A binder for this site has to suit several kinds of chemistry at once. Aromatic and aliphatic side chains, which gain from being covered, lie among charged and polar groups, which need partners if they give up water. This mixed surface spans helices, strands and loops of a DUF7668 domain-containing protein from Pseudoalteromonas. The structures and binding effects described here are all computed, and none has been measured.

The target sequence is: MDAIKDIENEHPIASHWRPIIKRAVDAFSQNDFGLSTPIENIKPIPVDIALANKSYVSDYGEVLISLPEDTWETSCARWMGDYWQIIVDLFTENEGRSDLVLNGRVMVKNGNISLEIGLIYVP

The starting binder, a nanobody, is: EVQLVESGGGLVQAGGSLRLSCAASGSDSIILVMGWYRQAPGKQRVVVASISDRGSTFYSNSVKGRFTISRDNAKNTVYLQMNSLKPEDTAVYYCWLFNELNDLYWGQGTQVTVSS

Modelled complex:
């Protein structure tokens, strides 16, 4: 599924973005909220966002797991004029589908995608 | 330019109550979530509570049942009602918000001191 520029509606996350998002969440599941090893197509995470996410997930009291395919049926992207806002449903070991989401931004420049990690929180 | 102004901190005896306020100004961007973090001396800043633009609340386990977060959309203000305060709640409390532009803003912090 290709990315859709539709300022009025949410759409599924583009298929070629999904592996990049999954690699970020894999790092978070191993308690690496700062992406200590850089991931291609992901901007460095600001320290205050990384620390906020680490604290929030810790106090939520569950362990994040790798994203299952089920997340792509409910996670969404919305075109905002210059970028896509994404909301990714997160999963935890004991809950499966959790109350947590990952917010982020995807920008495309010269065919190259850039993912900006945002906040993990309860929407 | 987004600004956060906290108020309501102070000194209180254990078992007492305080109400924190934080007013946000200067942003036309949608505020996705607002809340409070706290930092005790020598420790990392940790989440206390949050409230989303949809009204969903989250509380850290250490404050559940004692603290209540609420939001006044007309004033862009978030409140933290802190009851049954314990000495362990002593910290600088920081208001924060996250908007749809992926910007995270912090207030200057307000000191809460709970004496035994």
């Amino acid at each position: 599924m290709d990315a859709i520029k539709d300022i009025e509606n949410e759409h599924p996350i583009a298929s070629h973005w999904r592996p990049i998002i999954k690699r970020a969440v894999d790092a978070f599941s191993q308690n690496d909220f700062g992406l200590s090893t850089p991931i291609e197509n992901i901007k460095p995470i600001p320290v205050d966002i990384a620390l906020a996410n680490k604290s929030y997930v810790s106090d939520y009291g569950e362990v994040l797991i790798s994203l299952p395919e089920d997340t792509w049926e409910t996670s969404c992207a919305r075109w905002m004029g210059d970028y896509w806002q994404i909301i990714v449903d997160l999963f935890t070991e004991n809950e499966g589908r959790s109350d947590l989401v990952l917010n982020g931004r995807v920008m495309v420049k010269n065919g190259n995608i850039s993912l900006e990690i945002g906040l993990i929180y309860v929407p | 330019e987004v600004q956060l102004v906290e108020s309501g901190g102070g000194l209180v005896q254990a078992g007492g109550s305080l109400r924190l306020s934080c007013a946000a100004s200067g942003s036309d961007s949608i505020i996705l979530v607002m809340g409070w973090y706290r930092q005790a001396p020598g420790k990392q800043r940790v989440v206390v509570a949050s409230i989303s633009d949809r009204g969903s609340t989250f509380y850290s386990n250490s404050v559940k049942g004692r603290f209540t977060i609420s939001r006044d959309n007309a004033k862009n203000t978030v409140y933290l009602q802190m009851n049954s305060l314990k000495p362990e709640d002593t910290a600088v409390y920081y208001c924060w918000l996250f908007n749809e532009l992926n910007d995270l803003y912090w207030g200057q912090g307000t000191q809460v001191t709970v004496s035994s």

Residues are numbered sequentially along each chain, without an antibody numbering scheme. Each variant is made from the working design, meaning the best so far, and is compared with it. Its replacements are carried forward only if it does better.

What happens when L32Y in CDR1 is combined with E100Q and L104D in CDR3? The set is predicted to be severely damaging, and no reliable complex emerges. Originally, binder L32 grazes target Q85, N103 and Y121, the backbone of binder E100 hydrogen-bonds to target Y83, and binder L104 rests on target D48 and I49. An aspartate beside D48 could be repelled, but no replacement can be blamed individually.

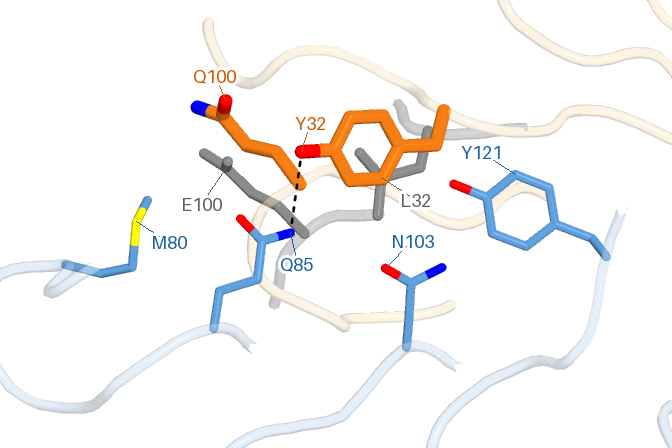
Close-up of L32Y and E100Q with target M80, Q85, N103 and Y121, showing old side chains in gray, new ones in orange and target residues in blue. The close-ups each come from a single predicted structure, whose polar contacts are dashed; the text follows the consensus of the predictions, so the two can differ.

How does the binder fare with V33I in CDR1 plus F98M and E100R in CDR3? This variant is computed to be strongly unfavorable. Binder I33 touches target Y121 just as valine does, while M98 keeps target L119 but trades N103 and G118 for Y121. Binder R100 moves its backbone hydrogen bond from target Y83 to Q85 and brings a positive charge near target R78. Both the altered packing and the repulsion may contribute.

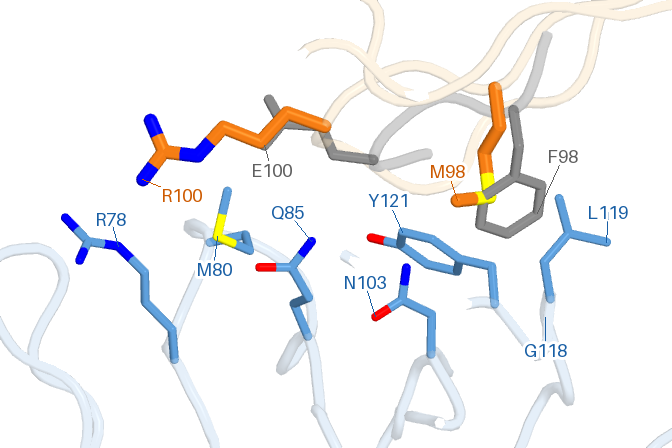
Close-up of F98M and E100R with target R78, N103, G118, L119 and Y121.

What does L104Y in CDR3 do? It is predicted to be damaging. Leucine lies against target D48 and I49, whereas tyrosine reaches only I49. Despite some new packing elsewhere, the binder's framework residues Y37 and V47 lose their hydrogen bonds to target A52 and S55, suggesting that the larger ring disturbs how the framework sits on the helical surface.

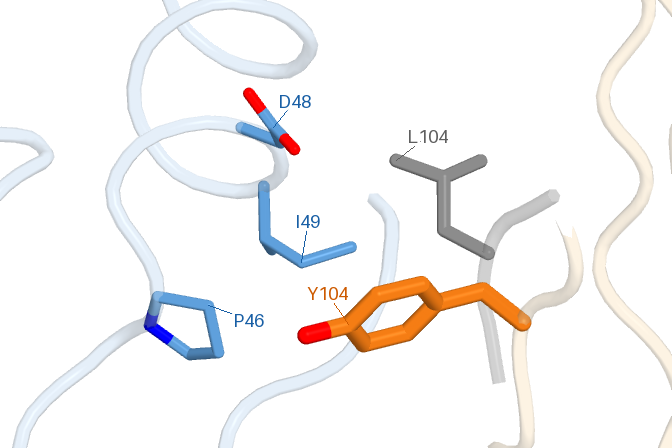
Close-up of L104Y with target P46, D48 and I49.

What follows from S52M in CDR2 together with N102S and L104R in CDR3? The combination is computed to be very unfavorable. Binder R104 forms a salt bridge with target D48, but the pose shifts. Binder M52 meets target Y121 instead of P123, and S102 bonds to target N103 and R105 in place of asparagine's hydrogen bonds to the E116 and I117 backbone. Binder Y37 also leaves target A52. An attractive charge pair does not guarantee a better interface.

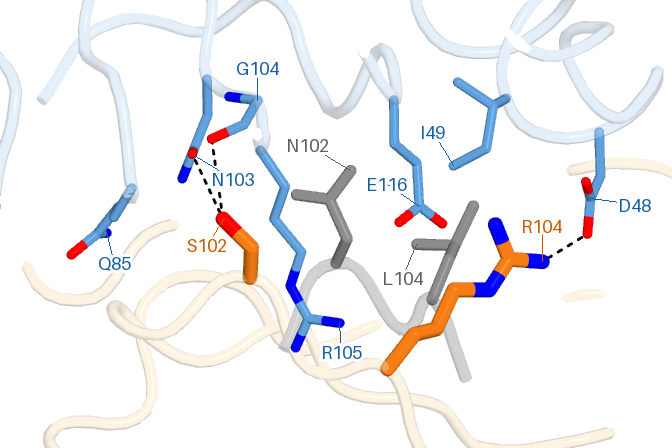
Close-up of N102S and L104R with target D48, I49, N103, R105 and E116.

How does S56W in CDR2 affect the design? The prediction is heavy damage. The binder's serine hydrogen-bonds to the backbone of target P123, and tryptophan merely leans on that residue. Binder N102 also loses its bonds to target E116 and I117. Extra nonpolar surface appears to be a poor substitute for a well-placed hydroxyl here.

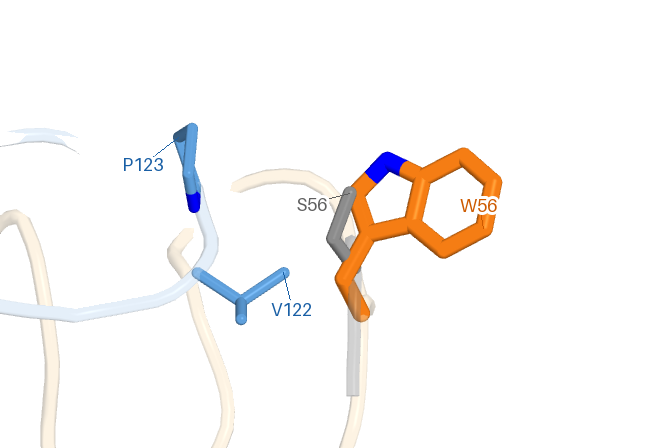
Close-up of S56W with target V122 and P123.

What is the effect of S52G in the same loop? It is computed to be unfavorable. The binder's serine sits against target P123, which glycine scarcely reaches. The cost probably reflects that lost contact, and perhaps a more flexible loop.

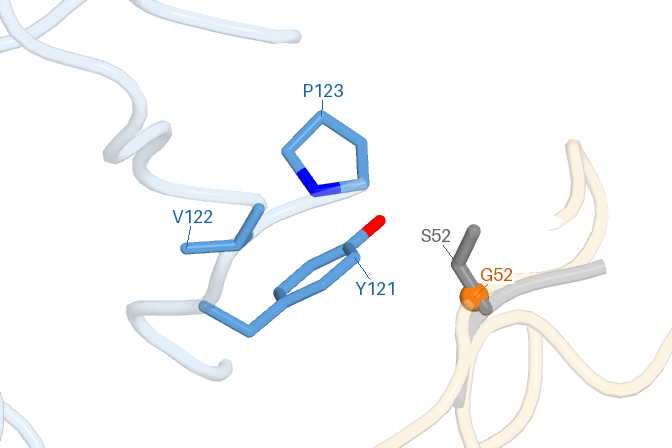
Close-up of S52G with target Y121, V122 and P123.

And what of V33W in CDR1? It is predicted to be severely damaging. Binder V33 lies against target Y121, but with tryptophan there is no dependable pose to inspect. The likeliest reading is that the large indole cannot fit the space valine occupies.

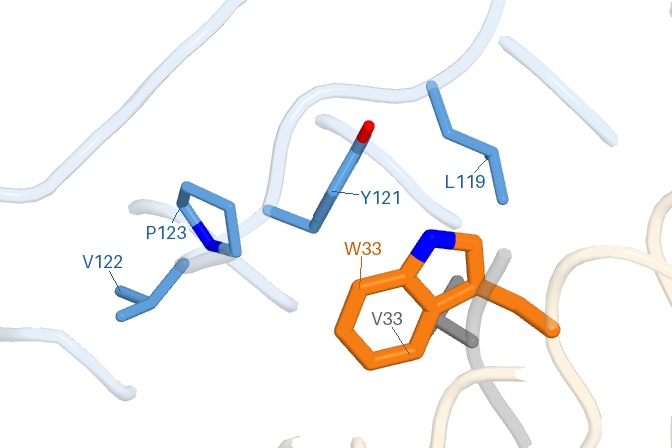
Close-up of V33W with target L119, Y121, V122 and P123.

What comes of I30R, also in CDR1? It is computed to be favorable and enters the working design. The binder's isoleucine has no lasting contact with the target, and the arginine's only notable neighbor is target R78, which carries the same charge. These contacts do not explain the gain.

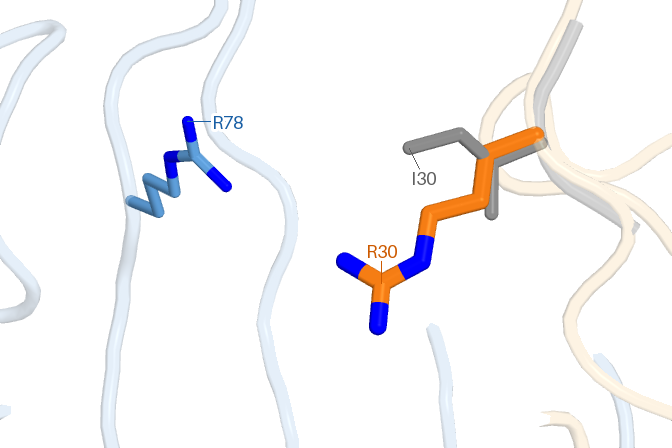
Close-up of I30R with target R78.

How does the design respond to F98Y in CDR3? The replacement is predicted to be highly damaging. Tyrosine keeps phenylalanine's packing against target N103, G118 and L119, reaches I49, and adds hydrogen bonds to N103 and the L119 backbone. However, binder Y37 loses its bond to target A52, and binder N102 leaves target G104. In this setting, making room for the hydroxyl may unsettle other parts of the interface.

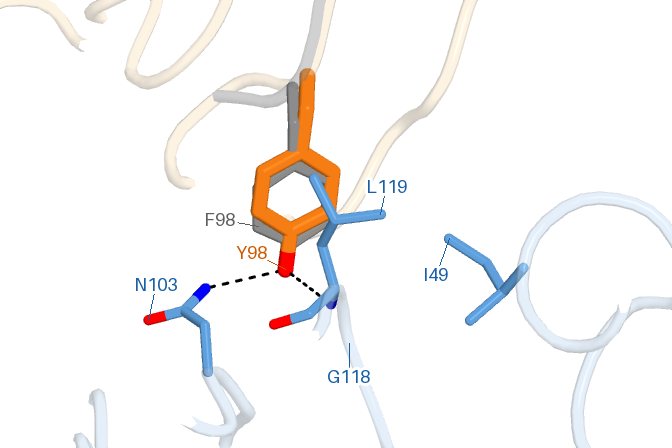
Close-up of F98Y with target I49, N103, G118 and L119.

What does F58L in CDR2 bring? The computed effect is unfavorable. The binder's phenylalanine spans target Y56, D59, Y60 and V122, while leucine falls short of V122. Binder Y37 and V47 also lose their hydrogen bonds to target A52 and S55. A broad, flat ring seems better able to bridge the target's helix and terminal loop.

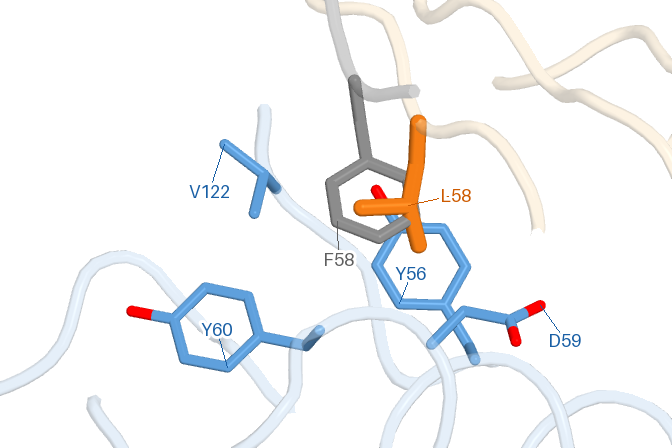
Close-up of F58L with target Y56, D59, Y60 and V122.

How does F98M behave on its own? It is computed to be strongly unfavorable. Methionine keeps target N103 and L119 but exchanges G118 for Y121. The rest of CDR3 rearranges, with binder D103 gaining a salt bridge to target R105 while E100 and N102 lose their bonds to target Y83 and E116. A rigid ring may hold the loop in place better than a flexible chain, and this replacement could account for much of the earlier loss with V33I and E100R.

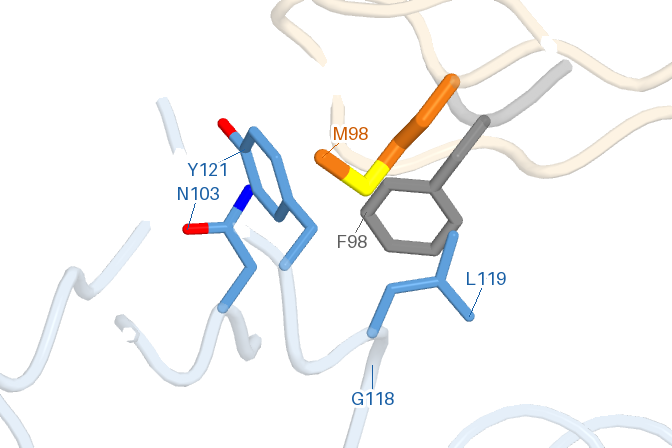
Close-up of F98M with target N103, G118, L119 and Y121.

What happens with L101E in CDR3? It is predicted to be advantageous and joins I30R in the working design. Glutamate gives up leucine's packing on target Y83 but keeps the backbone hydrogen bond to target R105, and binder S60 gains a hydrogen bond to target D59. A negative charge near R105 could help, although no salt bridge appears in the model.

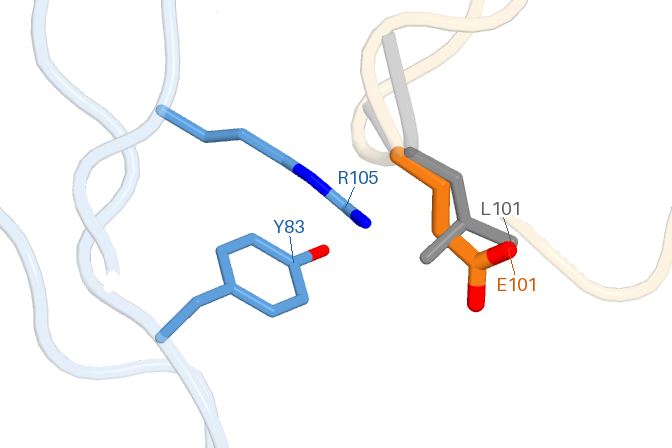
Close-up of L101E with target Y83 and R105.

What about R54D in CDR2? This charge reversal is predicted to be damaging. Both side chains only brush target P123, and the bond between binder S60 and target D59 disappears. The local contacts offer no clear explanation.

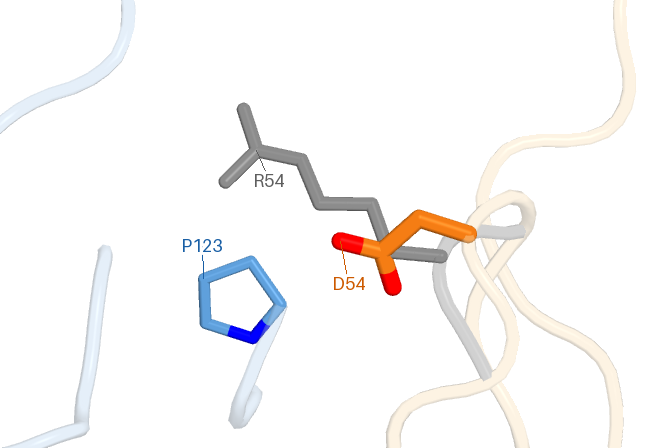
Close-up of R54D with target P123.

How does S52L in the same loop turn out? It is computed to be extremely unfavorable. The binder's serine fits against target P123, whereas leucine yields no credible complex. Taken with the glycine and methionine variants, this suggests a space that needs a side chain, but only a small one.

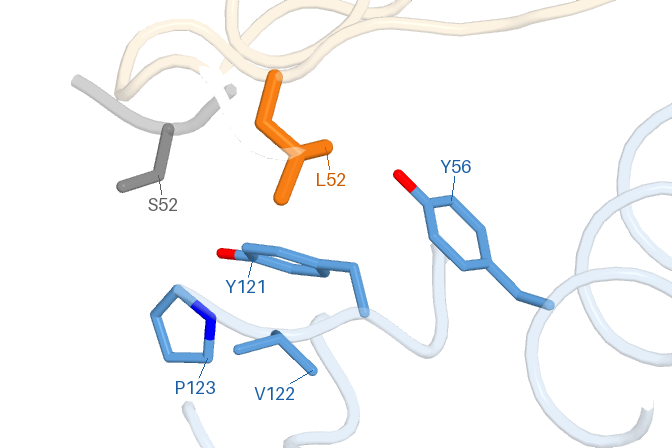
Close-up of S52L with target Y56, Y121, V122 and P123.

What results from V33A, F58Y and F98Y together, one in each CDR? The combination is computed to be favorable, and all three pass into the working design. Binder A33 still touches target Y121. Binder Y58 retains phenylalanine's packing and adds hydrogen bonds to target D59 and to the backbone of D59 and Y60. Binder Y98 again bonds to target N103 and L119, but now also meets Y121, and binder Y37 keeps its bond to target A52.

Since F98Y alone is predicted to be damaging, context evidently matters. Alanine at 33 may leave room for the tyrosine, but L101E has also arrived in the meantime, and no variant separates these contributions.

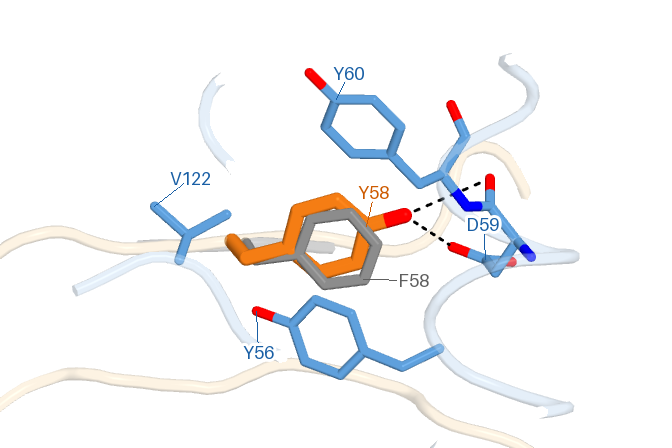
Close-up of F58Y with target Y56, D59, Y60 and V122.

What does L104Y do in this new background? It is predicted to be severely damaging. Tyrosine now keeps leucine's contacts with target D48 and I49 and extends to A52. Yet binder Y58 and S60 each lose a hydrogen bond to target D59, and binder Y98 parts from target Y121. As before, the bulkier ring seems to disturb the fit elsewhere.

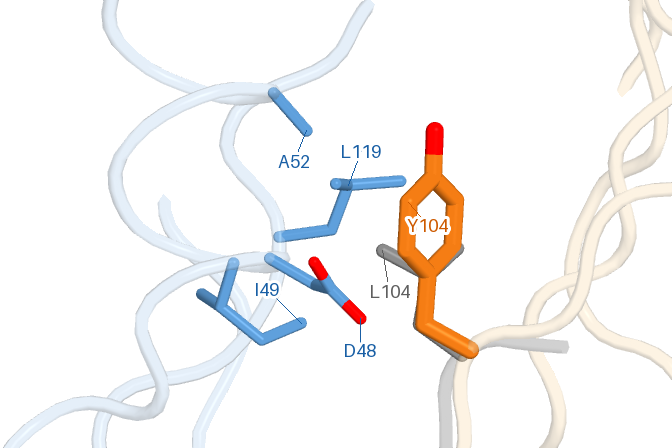
Close-up of L104Y with target D48, I49, A52 and L119.

How is E100G in CDR3 received? The computed outcome is unfavorable. The binder's glutamate lies against target M80 and bonds through its backbone to Y83, while glycine bonds to target R105 instead. Binder E101 and N102 lose their bonds to target R105 and I117, and binder D103 approaches the like-charged target D48. Glycine probably lets the loop slip into a poorer arrangement.

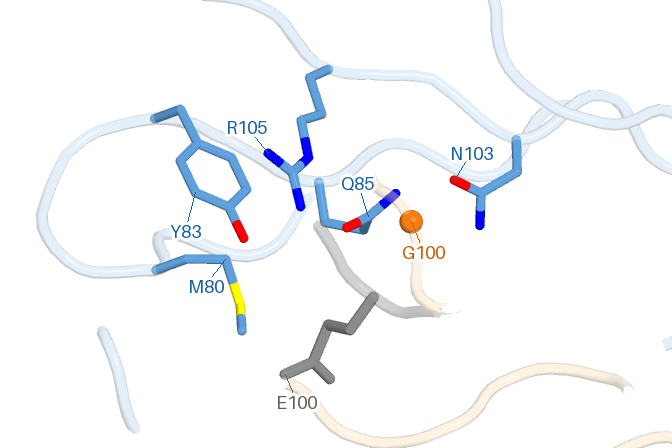
Close-up of E100G with target M80, Y83, Q85, N103 and R105.

What is the consequence of S50A in CDR2? It is predicted to be highly damaging. The binder's serine hydrogen-bonds to target Y56, whereas alanine makes no persistent contact and the nanobody adopts a different pose. That hydroxyl appears to help set the binder's orientation.

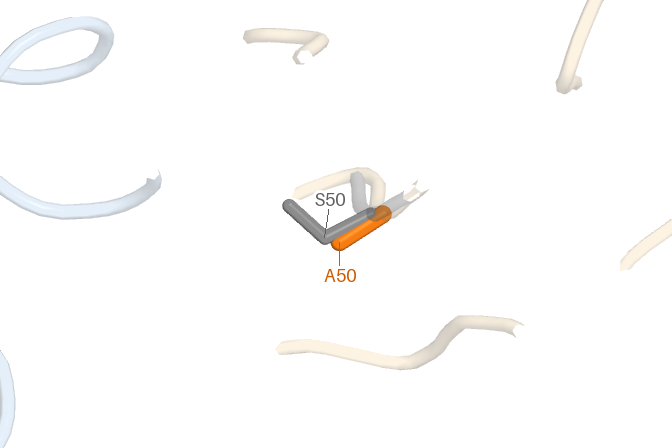
Close-up of S50A with the previous binder superimposed on the variant's pose, where no target residue is near enough to be drawn.

The best design carries I30R, V33A, F58Y, F98Y and L101E. It is predicted to be far better than the start, and its interface is modelled with confidence.

Its sequence is: EVQLVESGGGLVQAGGSLRLSCAASGSDSRILAMGWYRQAPGKQRVVVASISDRGSTYYSNSVKGRFTISRDNAKNTVYLQMNSLKPEDTAVYYCWLYNEENDLYWGQGTQVTVSS

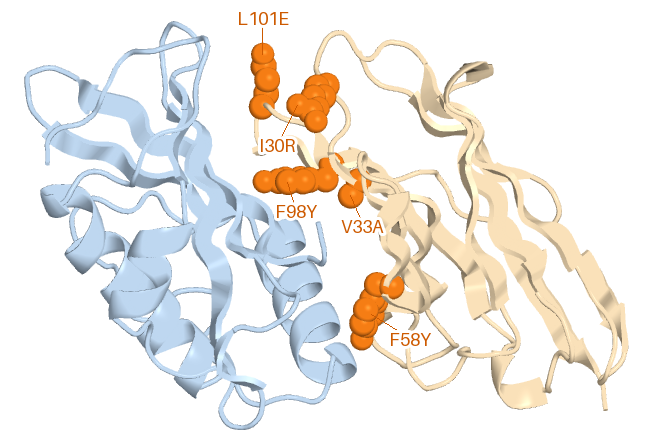
The whole final complex, with the target in pale blue, the binder in pale orange and side chains that differ from the start as orange spheres.

The predictions favor an interface built around aromatic rings at binder positions 58 and 98. The first covers target Y56, D59, Y60 and V122, and the second covers the strand surface at target N103, G118, L119 and Y121. Tyrosines add hydrogen bonds at both, though their predicted benefit is seen only together and with alanine at 33. Small serines suit binder positions 50, 52 and 56, facing target Y56 and P123, and leucine suits 104, beside target D48 and I49.

Glutamates at binder 100 and 101 and arginines at 30 and 54 are also preferred, for less certain reasons. Binder Y37, V47, S60, W96 and W106 provide further contacts but are never replaced, so their importance is untested.

The changes to avoid, by these predictions, are added bulk at binder 33, 52, 56 or 104, loss of the ring at 58 or 98, loss of the hydroxyl at 50, and glycine at 52 or 100. A new contact tends to be favored only when the rest of the interface stays in place.